# Design review of a minibinder against an Aquimarina algiphila DnaA C-terminal domain-containing protein

The starting design is an 88-residue minibinder that sits against a largely helical, aromatic-rich surface of its target, the chromosomal replication initiator DnaA C-terminal domain-containing protein from Aquimarina algiphila.

Target sequence: MMSDNSLAQQYTYTDLQHSVDELVGKYGLEKAVQMLKIFSQNTQIKVTNPRRLKLITDYVVAECAEIFDVNEQQLSSSTIREYREARMACYHLLSKYTGSSYARIGQRFGWEYHNVFYFYHKCEEILSLPGYYKNFIKMYNALEASTINFISKLN

Starting design: DPLEGMDPDEKAAYWWGLALKEIAKQQGMSSKEAAHNIHNTLFSLPPELAKEMLAMILKEAVKKGVITKEEAKAVYRYVVKLIEKAAQ

Computed backbone of the complex, before any changes:
Amino acid sequence: MMSDNSLAQQYTYTDLQHSVDELVGKYGLEKAVQMLKIFSQNTQIKVTNPRRLKLITDYVVAECAEIFDVNEQQLSSSTIREYREARMACYHLLSKYTGSSYARIGQRFGWEYHNVFYFYHKCEEILSLPGYYKNFIKMYNALEASTINFISKLN
Amino acid sequence: DPLEGMDPDEKAAYWWGLALKEIAKQQGMSSKEAAHNIHNTLFSLPPELAKEMLAMILKEAVKKGVITKEEAKAVYRYVVKLIEKAAQ
């Protein structure tokens, strides 16, 4: 019986090149390089250290409040549109850069799995339509760049 | 009203959450990560199998009365859209 996942998923150089091209196409060259550096410096996307997870989460929340110009103390609970958008960006980035489950992210903000599930995928949809959501995407990109930079320095 | 202010996709996500809670309960899974485990299984399957699993989950949730048949149809349309987008 197979004991090695590599036999089920055989990758070629062309597959790698396509994956890198897709990353560059989606994020631009500079962000793609920063993301690859984070991955190569940290061999796990999933953050399992509780202190490291708390540091990243607290940073993202504080920086999000600054960038989105919202009150940090209300960021978790407010149902006002600006706060929902800011929190959506937090959900997306925490899922992406810490590997936390939607339920675990929701626990941090006081929301259930379905809330995080919905807003994560809503964020994905918004990011796919840059012509319609320019202001949100500008703020999201600033928060993402700041998050990547913070994580890269946490060693 | 827990649905106040939700658009159709957000409502579908809410009903999906109810269905997942019921299935997790039936399988004796702890509630904390149970929805995540079922979600990951669903999105790891080939789309055709994922749609069959989704239909099974929703049929059981309807049978138990946690969502209506109309609500299940809304969930199916929404989650299938996400399954197919992930497969691209």

The binder's Asp7 hydrogen-bonds from a loop to target Tyr118, while Asp9, Glu10 and Ala13 of helix 1 gather around the same residue. Further along that helix, Tyr14, Trp16 and Leu20 meet target His114, Phe117 and Tyr113 respectively, and Lys21 forms a salt bridge with target Glu112. Helix 2 reaches the target's Ser101, Tyr102 and Tyr113, and helix 4 covers its Phe117 and His121.

All structures and outcomes here come from computation, and none from an assay. Each step edits the template, meaning the best design so far, and is judged against it.

1. Asp7Phe with Leu82Thr is predicted to weaken binding greatly. Phenylalanine cannot keep the aspartate's hydrogen bond to target Tyr118, and threonine offers less nonpolar surface than the leucine lying against target Phe117 and His121. The variant cannot be placed reliably, and either loss could be responsible.

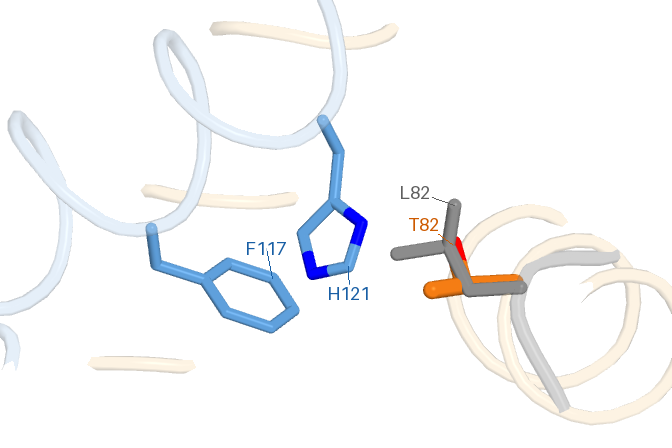
Leu82Thr beside target Phe117 and His121, overlaid on the template's pose, with the old side chain gray, the new one orange and target residues blue. Each close-up shows one of several predicted models, with close polar atoms joined by dashes; the text follows the consensus of the predictions, so the two can differ.

2. All told, the His39Arg and Tyr78Arg variant is expected to bind far more weakly. In the template, His39 of helix 2 rests on target Tyr102, and Tyr78 of helix 4 on target Phe117. No dependable pose emerges, but long, charged side chains are plausibly poor substitutes for rings on this aromatic surface.

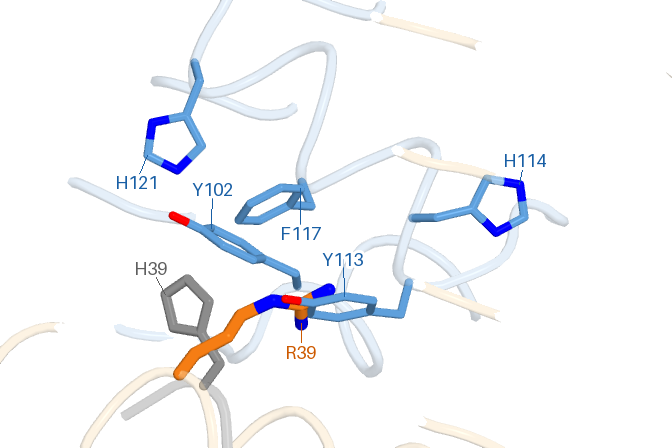
His39Arg overlaid on the template's pose, among target Tyr102, Tyr113 and Phe117.

3. Once Glu33Tyr and Tyr78Ser are introduced, the design becomes a weaker binder in the prediction. Binder Glu33, in helix 2, has no stable contact to lose, whereas serine at 78 removes the ring that meets target Phe117. That makes Tyr78Ser the likelier cause, though the edits are not separated and the new pose is uncertain.

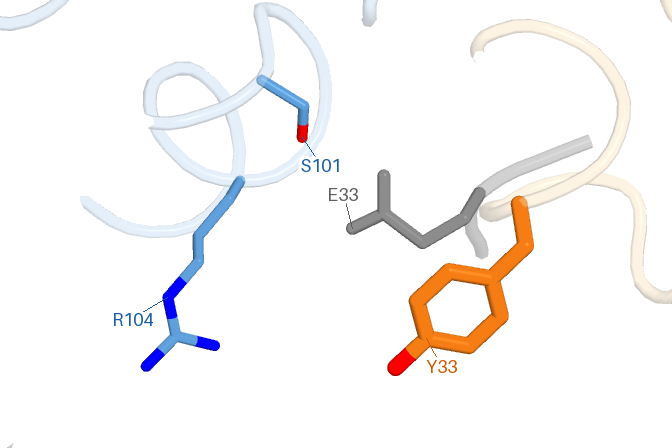
Glu33Tyr overlaid on the template's pose, with target Ser101 and Arg104.

4. When Ala35Arg and Lys85Leu are applied, the modelled hold on the target weakens sharply. Binder Ala35 sits against target Tyr113, while Lys85, in helix 4, only grazes target Glu124, Glu125 and Ser128. Arginine may not fit where a methyl group did, but there is no trustworthy pose to confirm this.

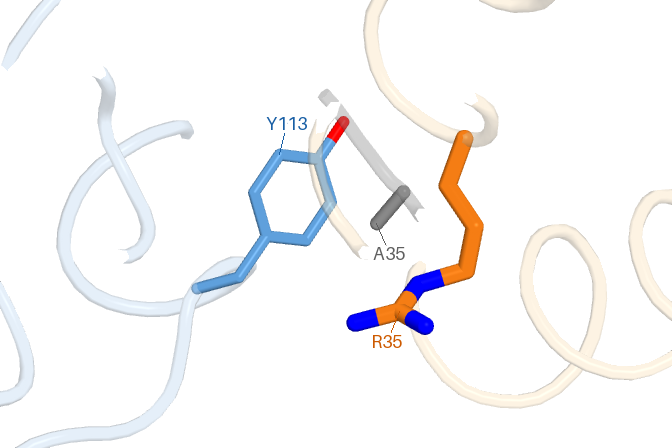
Ala35Arg beside target Tyr113.

5. As long as Tyr78Lys is included, the binder is predicted to fall far short of the template. This edit alone removes the ring lying on target Phe117 and leaves the binder without a settled placement. Together with the arginine and serine variants, it suggests that the site needs a broad, largely nonpolar face.

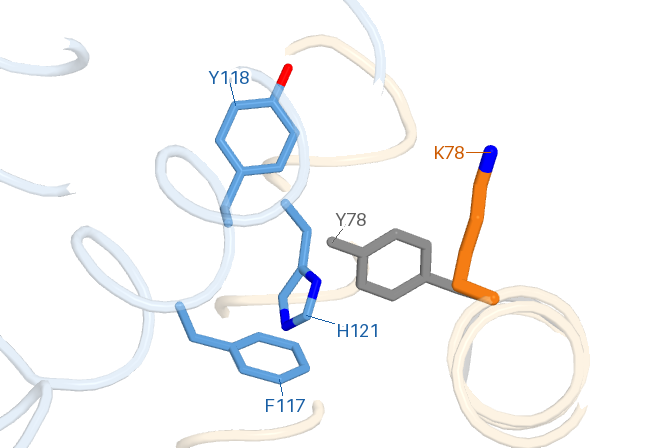
Tyr78Lys overlaid on the template's pose, with target Phe117, Tyr118 and His121.

6. His39Met with Leu82Arg greatly weakens computed binding. Methionine replaces the ring against target Tyr102 with a flexible chain, and arginine brings a charge to where leucine covers target Phe117 and His121. Both could disturb the packing, but the resulting complex is too uncertain to show how.

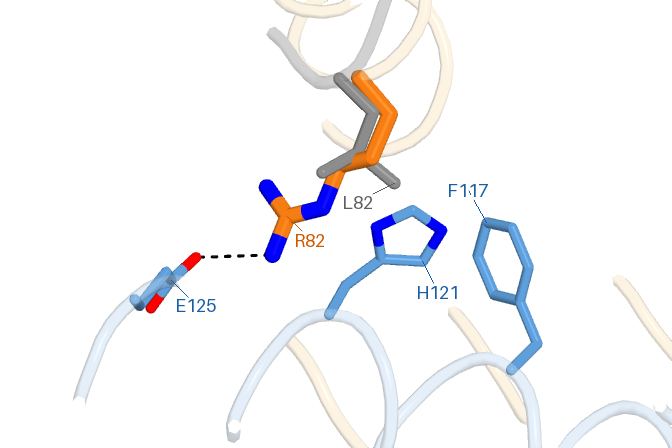
Leu82Arg with target Phe117, His121 and Glu125.

7. All told, the Ala13Leu and His36Arg variant is predicted to bind much more weakly. Binder Ala13 lies against target Tyr118, and binder His36 against target Ser101. Both replacements are longer and may crowd those partners, although no reliable pose is available. The starting design remains the template.

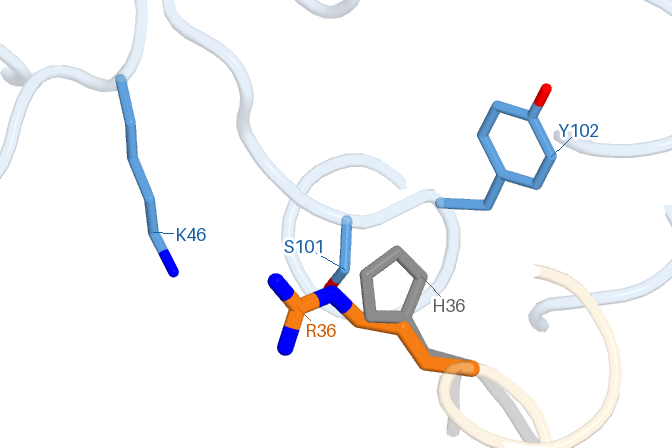
His36Arg overlaid on the template's pose, with target Lys46, Ser101 and Tyr102.

8. Once Lys32Glu and Asn37Thr are introduced into helix 2, the design is expected to become a tighter binder. Lys32 only brushes target Ala103 and Gln107, whereas Glu32 settles against the alanine and hydrogen-bonds to the glutamine, whose amide suits a carboxylate. Binder position 37 has no lasting contact before or after. The contacts point to Glu32, but an indirect contribution from Thr37 is possible. Both edits enter the template.

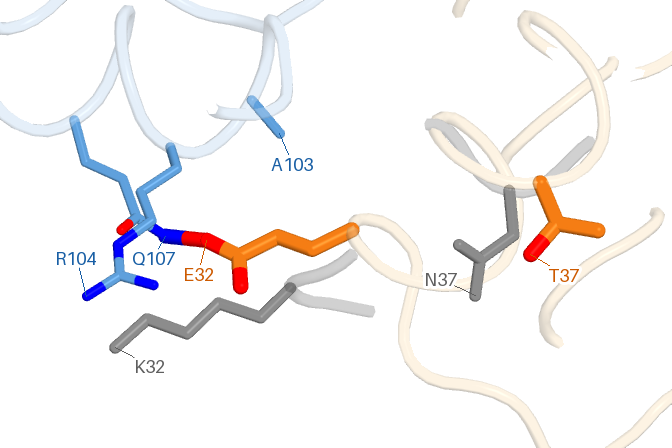
Lys32Glu and Asn37Thr with target Ala103, Arg104 and Gln107, the earlier binder overlaid on the new pose.

9. When Glu32Tyr and His36Asp are applied, predicted binding strengthens. Binder Tyr32 gives up the hydrogen bond but spreads across target Ala103, Arg104 and Gln107, and Asp36 hydrogen-bonds to target Ser101, which histidine merely leaned on. The binder also shifts, so that its His39 hydrogen-bonds to target Tyr113 and its Asp7 presses against target Tyr118, although its Asp9 comes near the like-charged target Glu125. The gain may come from either edit or from the reseating, and both edits are carried forward.

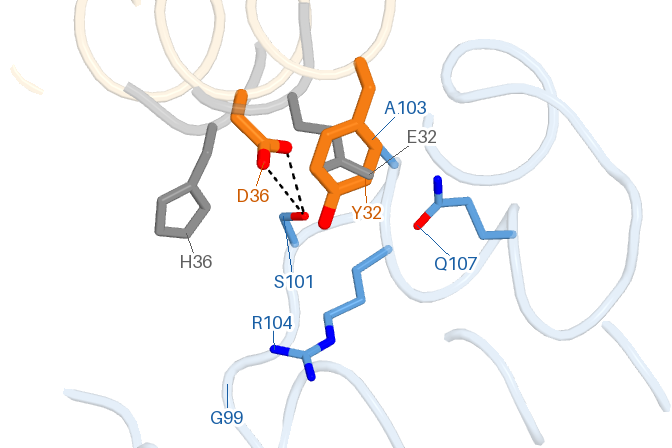
Glu32Tyr and His36Asp with target Ser101, Ala103, Arg104 and Gln107.

10. As long as Ala13Asp and Leu20Phe are included, the binder is expected to underperform the template by a wide margin. Asp13 still meets target Tyr118 and adds packing and hydrogen bonding, partly through backbone, with target His114. Phe20 keeps leucine's contact with target Tyr113. The pose moves, however: binder Lys21 now leans on target Glu112, while binder Asp7 and Asp9 lose their packing against target Tyr118. Asp9 also leaves target Glu125. Loosened packing and a charge in a snug site may outweigh the new bonds.

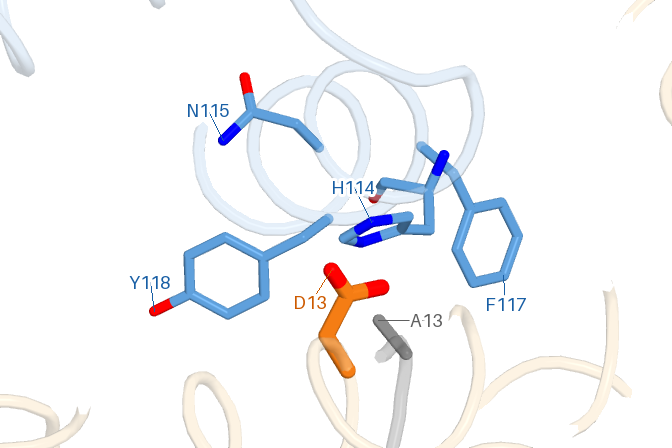
Ala13Asp with target His114, Asn115, Phe117 and Tyr118.

11. Ala13Phe with Pro46Leu is predicted to weaken binding severely, and no clear pose results. Binder Pro46 lies in a loop without regular target contact, so suspicion falls on the large ring replacing alanine beside target Tyr118. Limited room there would also fit the leucine and aspartate variants, though each carries a second edit.

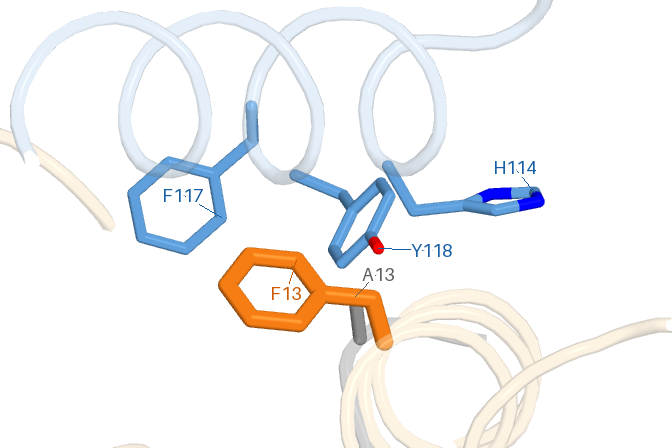
Ala13Phe with target His114, Phe117 and Tyr118.

12. All told, the His39Tyr and Leu82Ala variant is computed to bind far more weakly. In the template, His39 touches target Tyr102, Tyr113 and Phe117 and hydrogen-bonds to Tyr113. Tyrosine bonds to target Tyr102 instead, staying against it and Phe117 but losing Tyr113. Alanine at 82 scarcely reaches target Phe117 and His121, which leucine covered. As the binder moves, its Asp7 stops packing against target Tyr118 and its Asp9 draws away from target Glu125. Thinner coverage of the aromatic surface probably explains the loss.

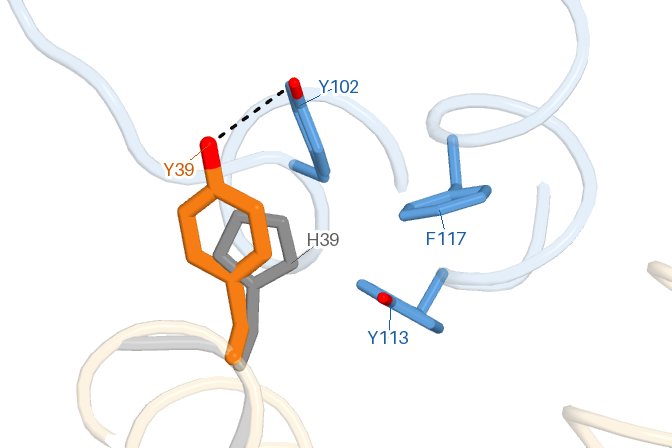
His39Tyr with target Tyr102, Tyr113 and Phe117.

13. Once Glu10Asp and His39Gln are introduced, the modelled design becomes a much weaker binder, with no dependable placement. Aspartate keeps the charge but shortens the side chain lying along target Tyr118. Glutamine can still hydrogen-bond but lacks the ring that fits among target Tyr102, Tyr113 and Phe117. Shape thus seems to matter at one or both positions.

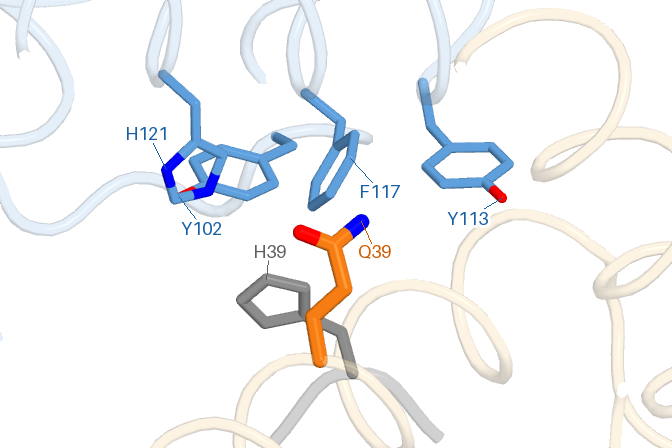
His39Gln with target Tyr102, Tyr113, Phe117 and His121.

14. When Pro46Val is applied, binding is expected to persist about unchanged. The pose shifts, but neither residue engages the target consistently from this loop, and the template keeps proline. This tolerance adds to the suspicion of Ala13Phe in step 11, although valine is not leucine.

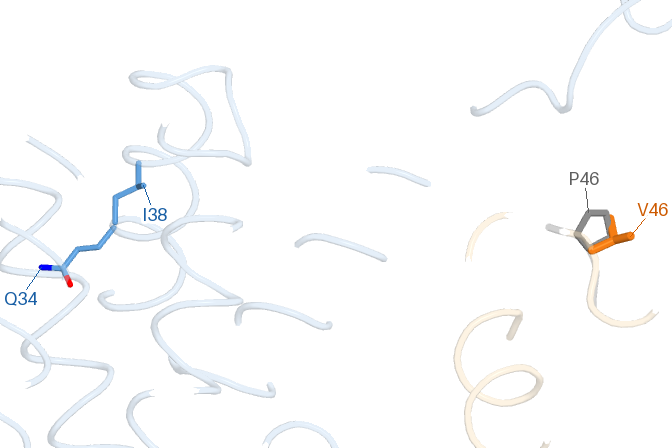
Pro46Val with target Gln34 and Ile38.

15. As long as Asp7Gly and Lys85Met are included, the binder is predicted to trail the template. Glycine loses both the hydrogen bond and the packing with target Tyr118, and methionine loses lysine's faint contact with target Glu125. The pose also changes, and binder His39 no longer bonds to or rests on target Tyr113. Edits at the edge can apparently unsettle the middle of the interface.

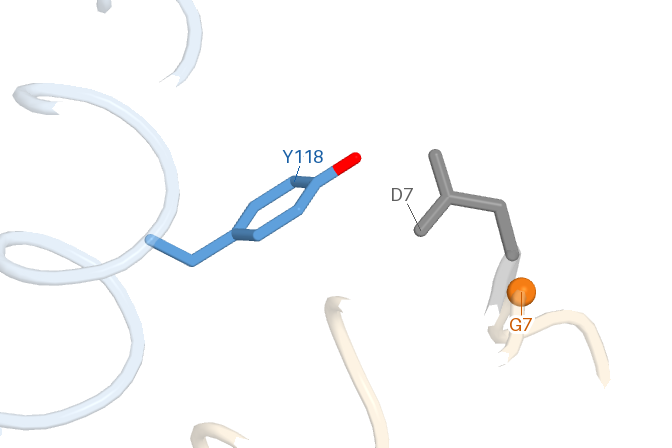
Asp7Gly beside target Tyr118.

16. Asp7Lys with Ala13Lys greatly weakens predicted binding. Both positions face target Tyr118, where a hydrogen-bond acceptor and a methyl group give way to long, positive side chains. The new arrangement cannot be determined, but a lost bond and crowding would agree with the other variants at these positions.

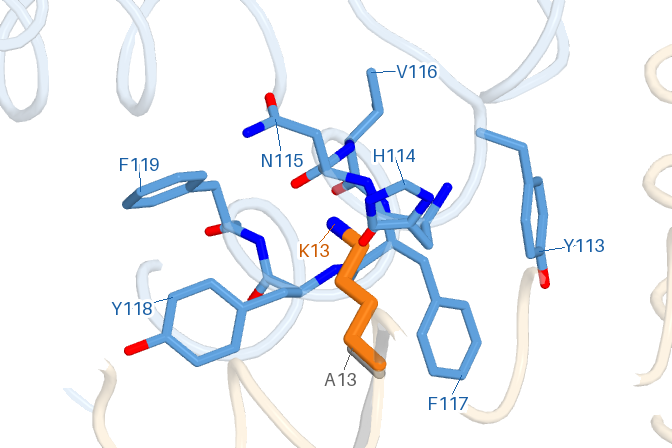
Ala13Lys overlaid on the template's pose, with target residues Tyr113 through Phe119.

17. All told, the Tyr32Asn variant is predicted to bind more strongly, and it becomes the template. Asparagine stays against target Ala103 and Gln107, gives up tyrosine's contact with target Arg104, and shifts the pose. The gain belongs to this edit alone, but the contacts do not explain it. The tyrosine ring is evidently not needed here.

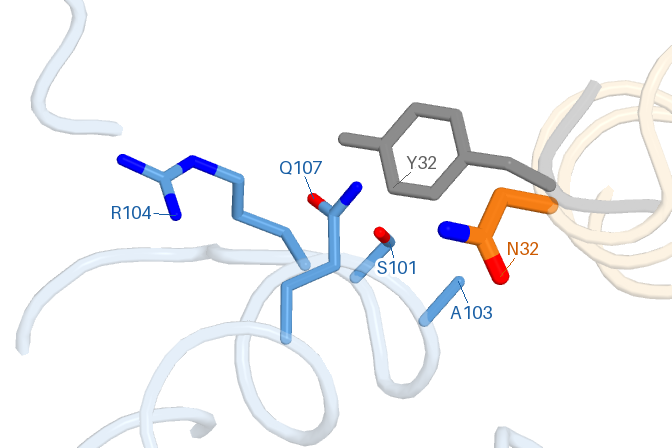
Tyr32Asn with target Ser101, Ala103, Arg104 and Gln107.

The best design overall comes from step 17 and differs from the start by Lys32Asn, His36Asp and Asn37Thr, all in helix 2. It is predicted to bind far better than the starting design, with a confidently modelled interface.

Final design: DPLEGMDPDEKAAYWWGLALKEIAKQQGMSSNEAADTIHNTLFSLPPELAKEMLAMILKEAVKKGVITKEEAKAVYRYVVKLIEKAAQ

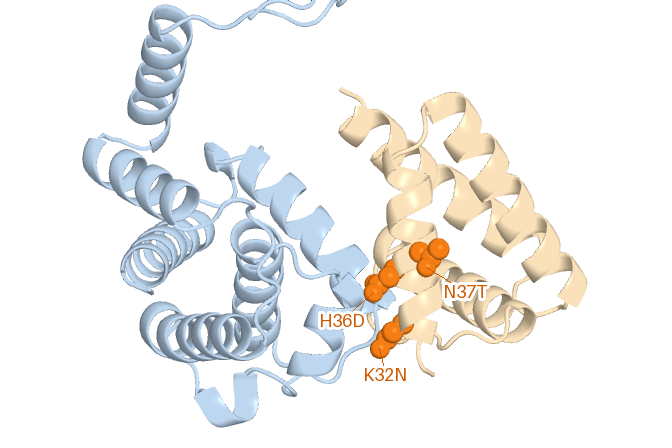
The whole final complex, with the target pale blue, the binder pale orange and the side chains changed by Lys32Asn, His36Asp and Asn37Thr as orange spheres.

The predictions favor a binder that covers the target's aromatic residues closely. Target Phe117 takes rings and nonpolar side chains, here binder Trp16, Phe43, Tyr78 and Leu82. Target Tyr113 is met by binder Leu20 and Ala35, and by His39, whose compact ring both packs and hydrogen-bonds. Around target Tyr118, the favored arrangement is an acceptor at binder position 7 and a small residue at 13, alongside Asp9 and Glu10. Among these positions, only Tyr78 is tested alone, so the other preferences rest on paired edits or on contacts. Binder Tyr14 against target His114 and the salt bridge from binder Lys21 to target Glu112 remain untested.

The predicted gains come where helix 2 meets target Ser101, Ala103 and Gln107. There the best combination is a compact polar asparagine at binder position 32 and a hydrogen-bonding aspartate at 36, while the role of Thr37 is unresolved. The predictions disfavor variants that enlarge Ala13 or Ala35, replace His39, remove the acceptor at 7, or put charged or small side chains at 78 or 82.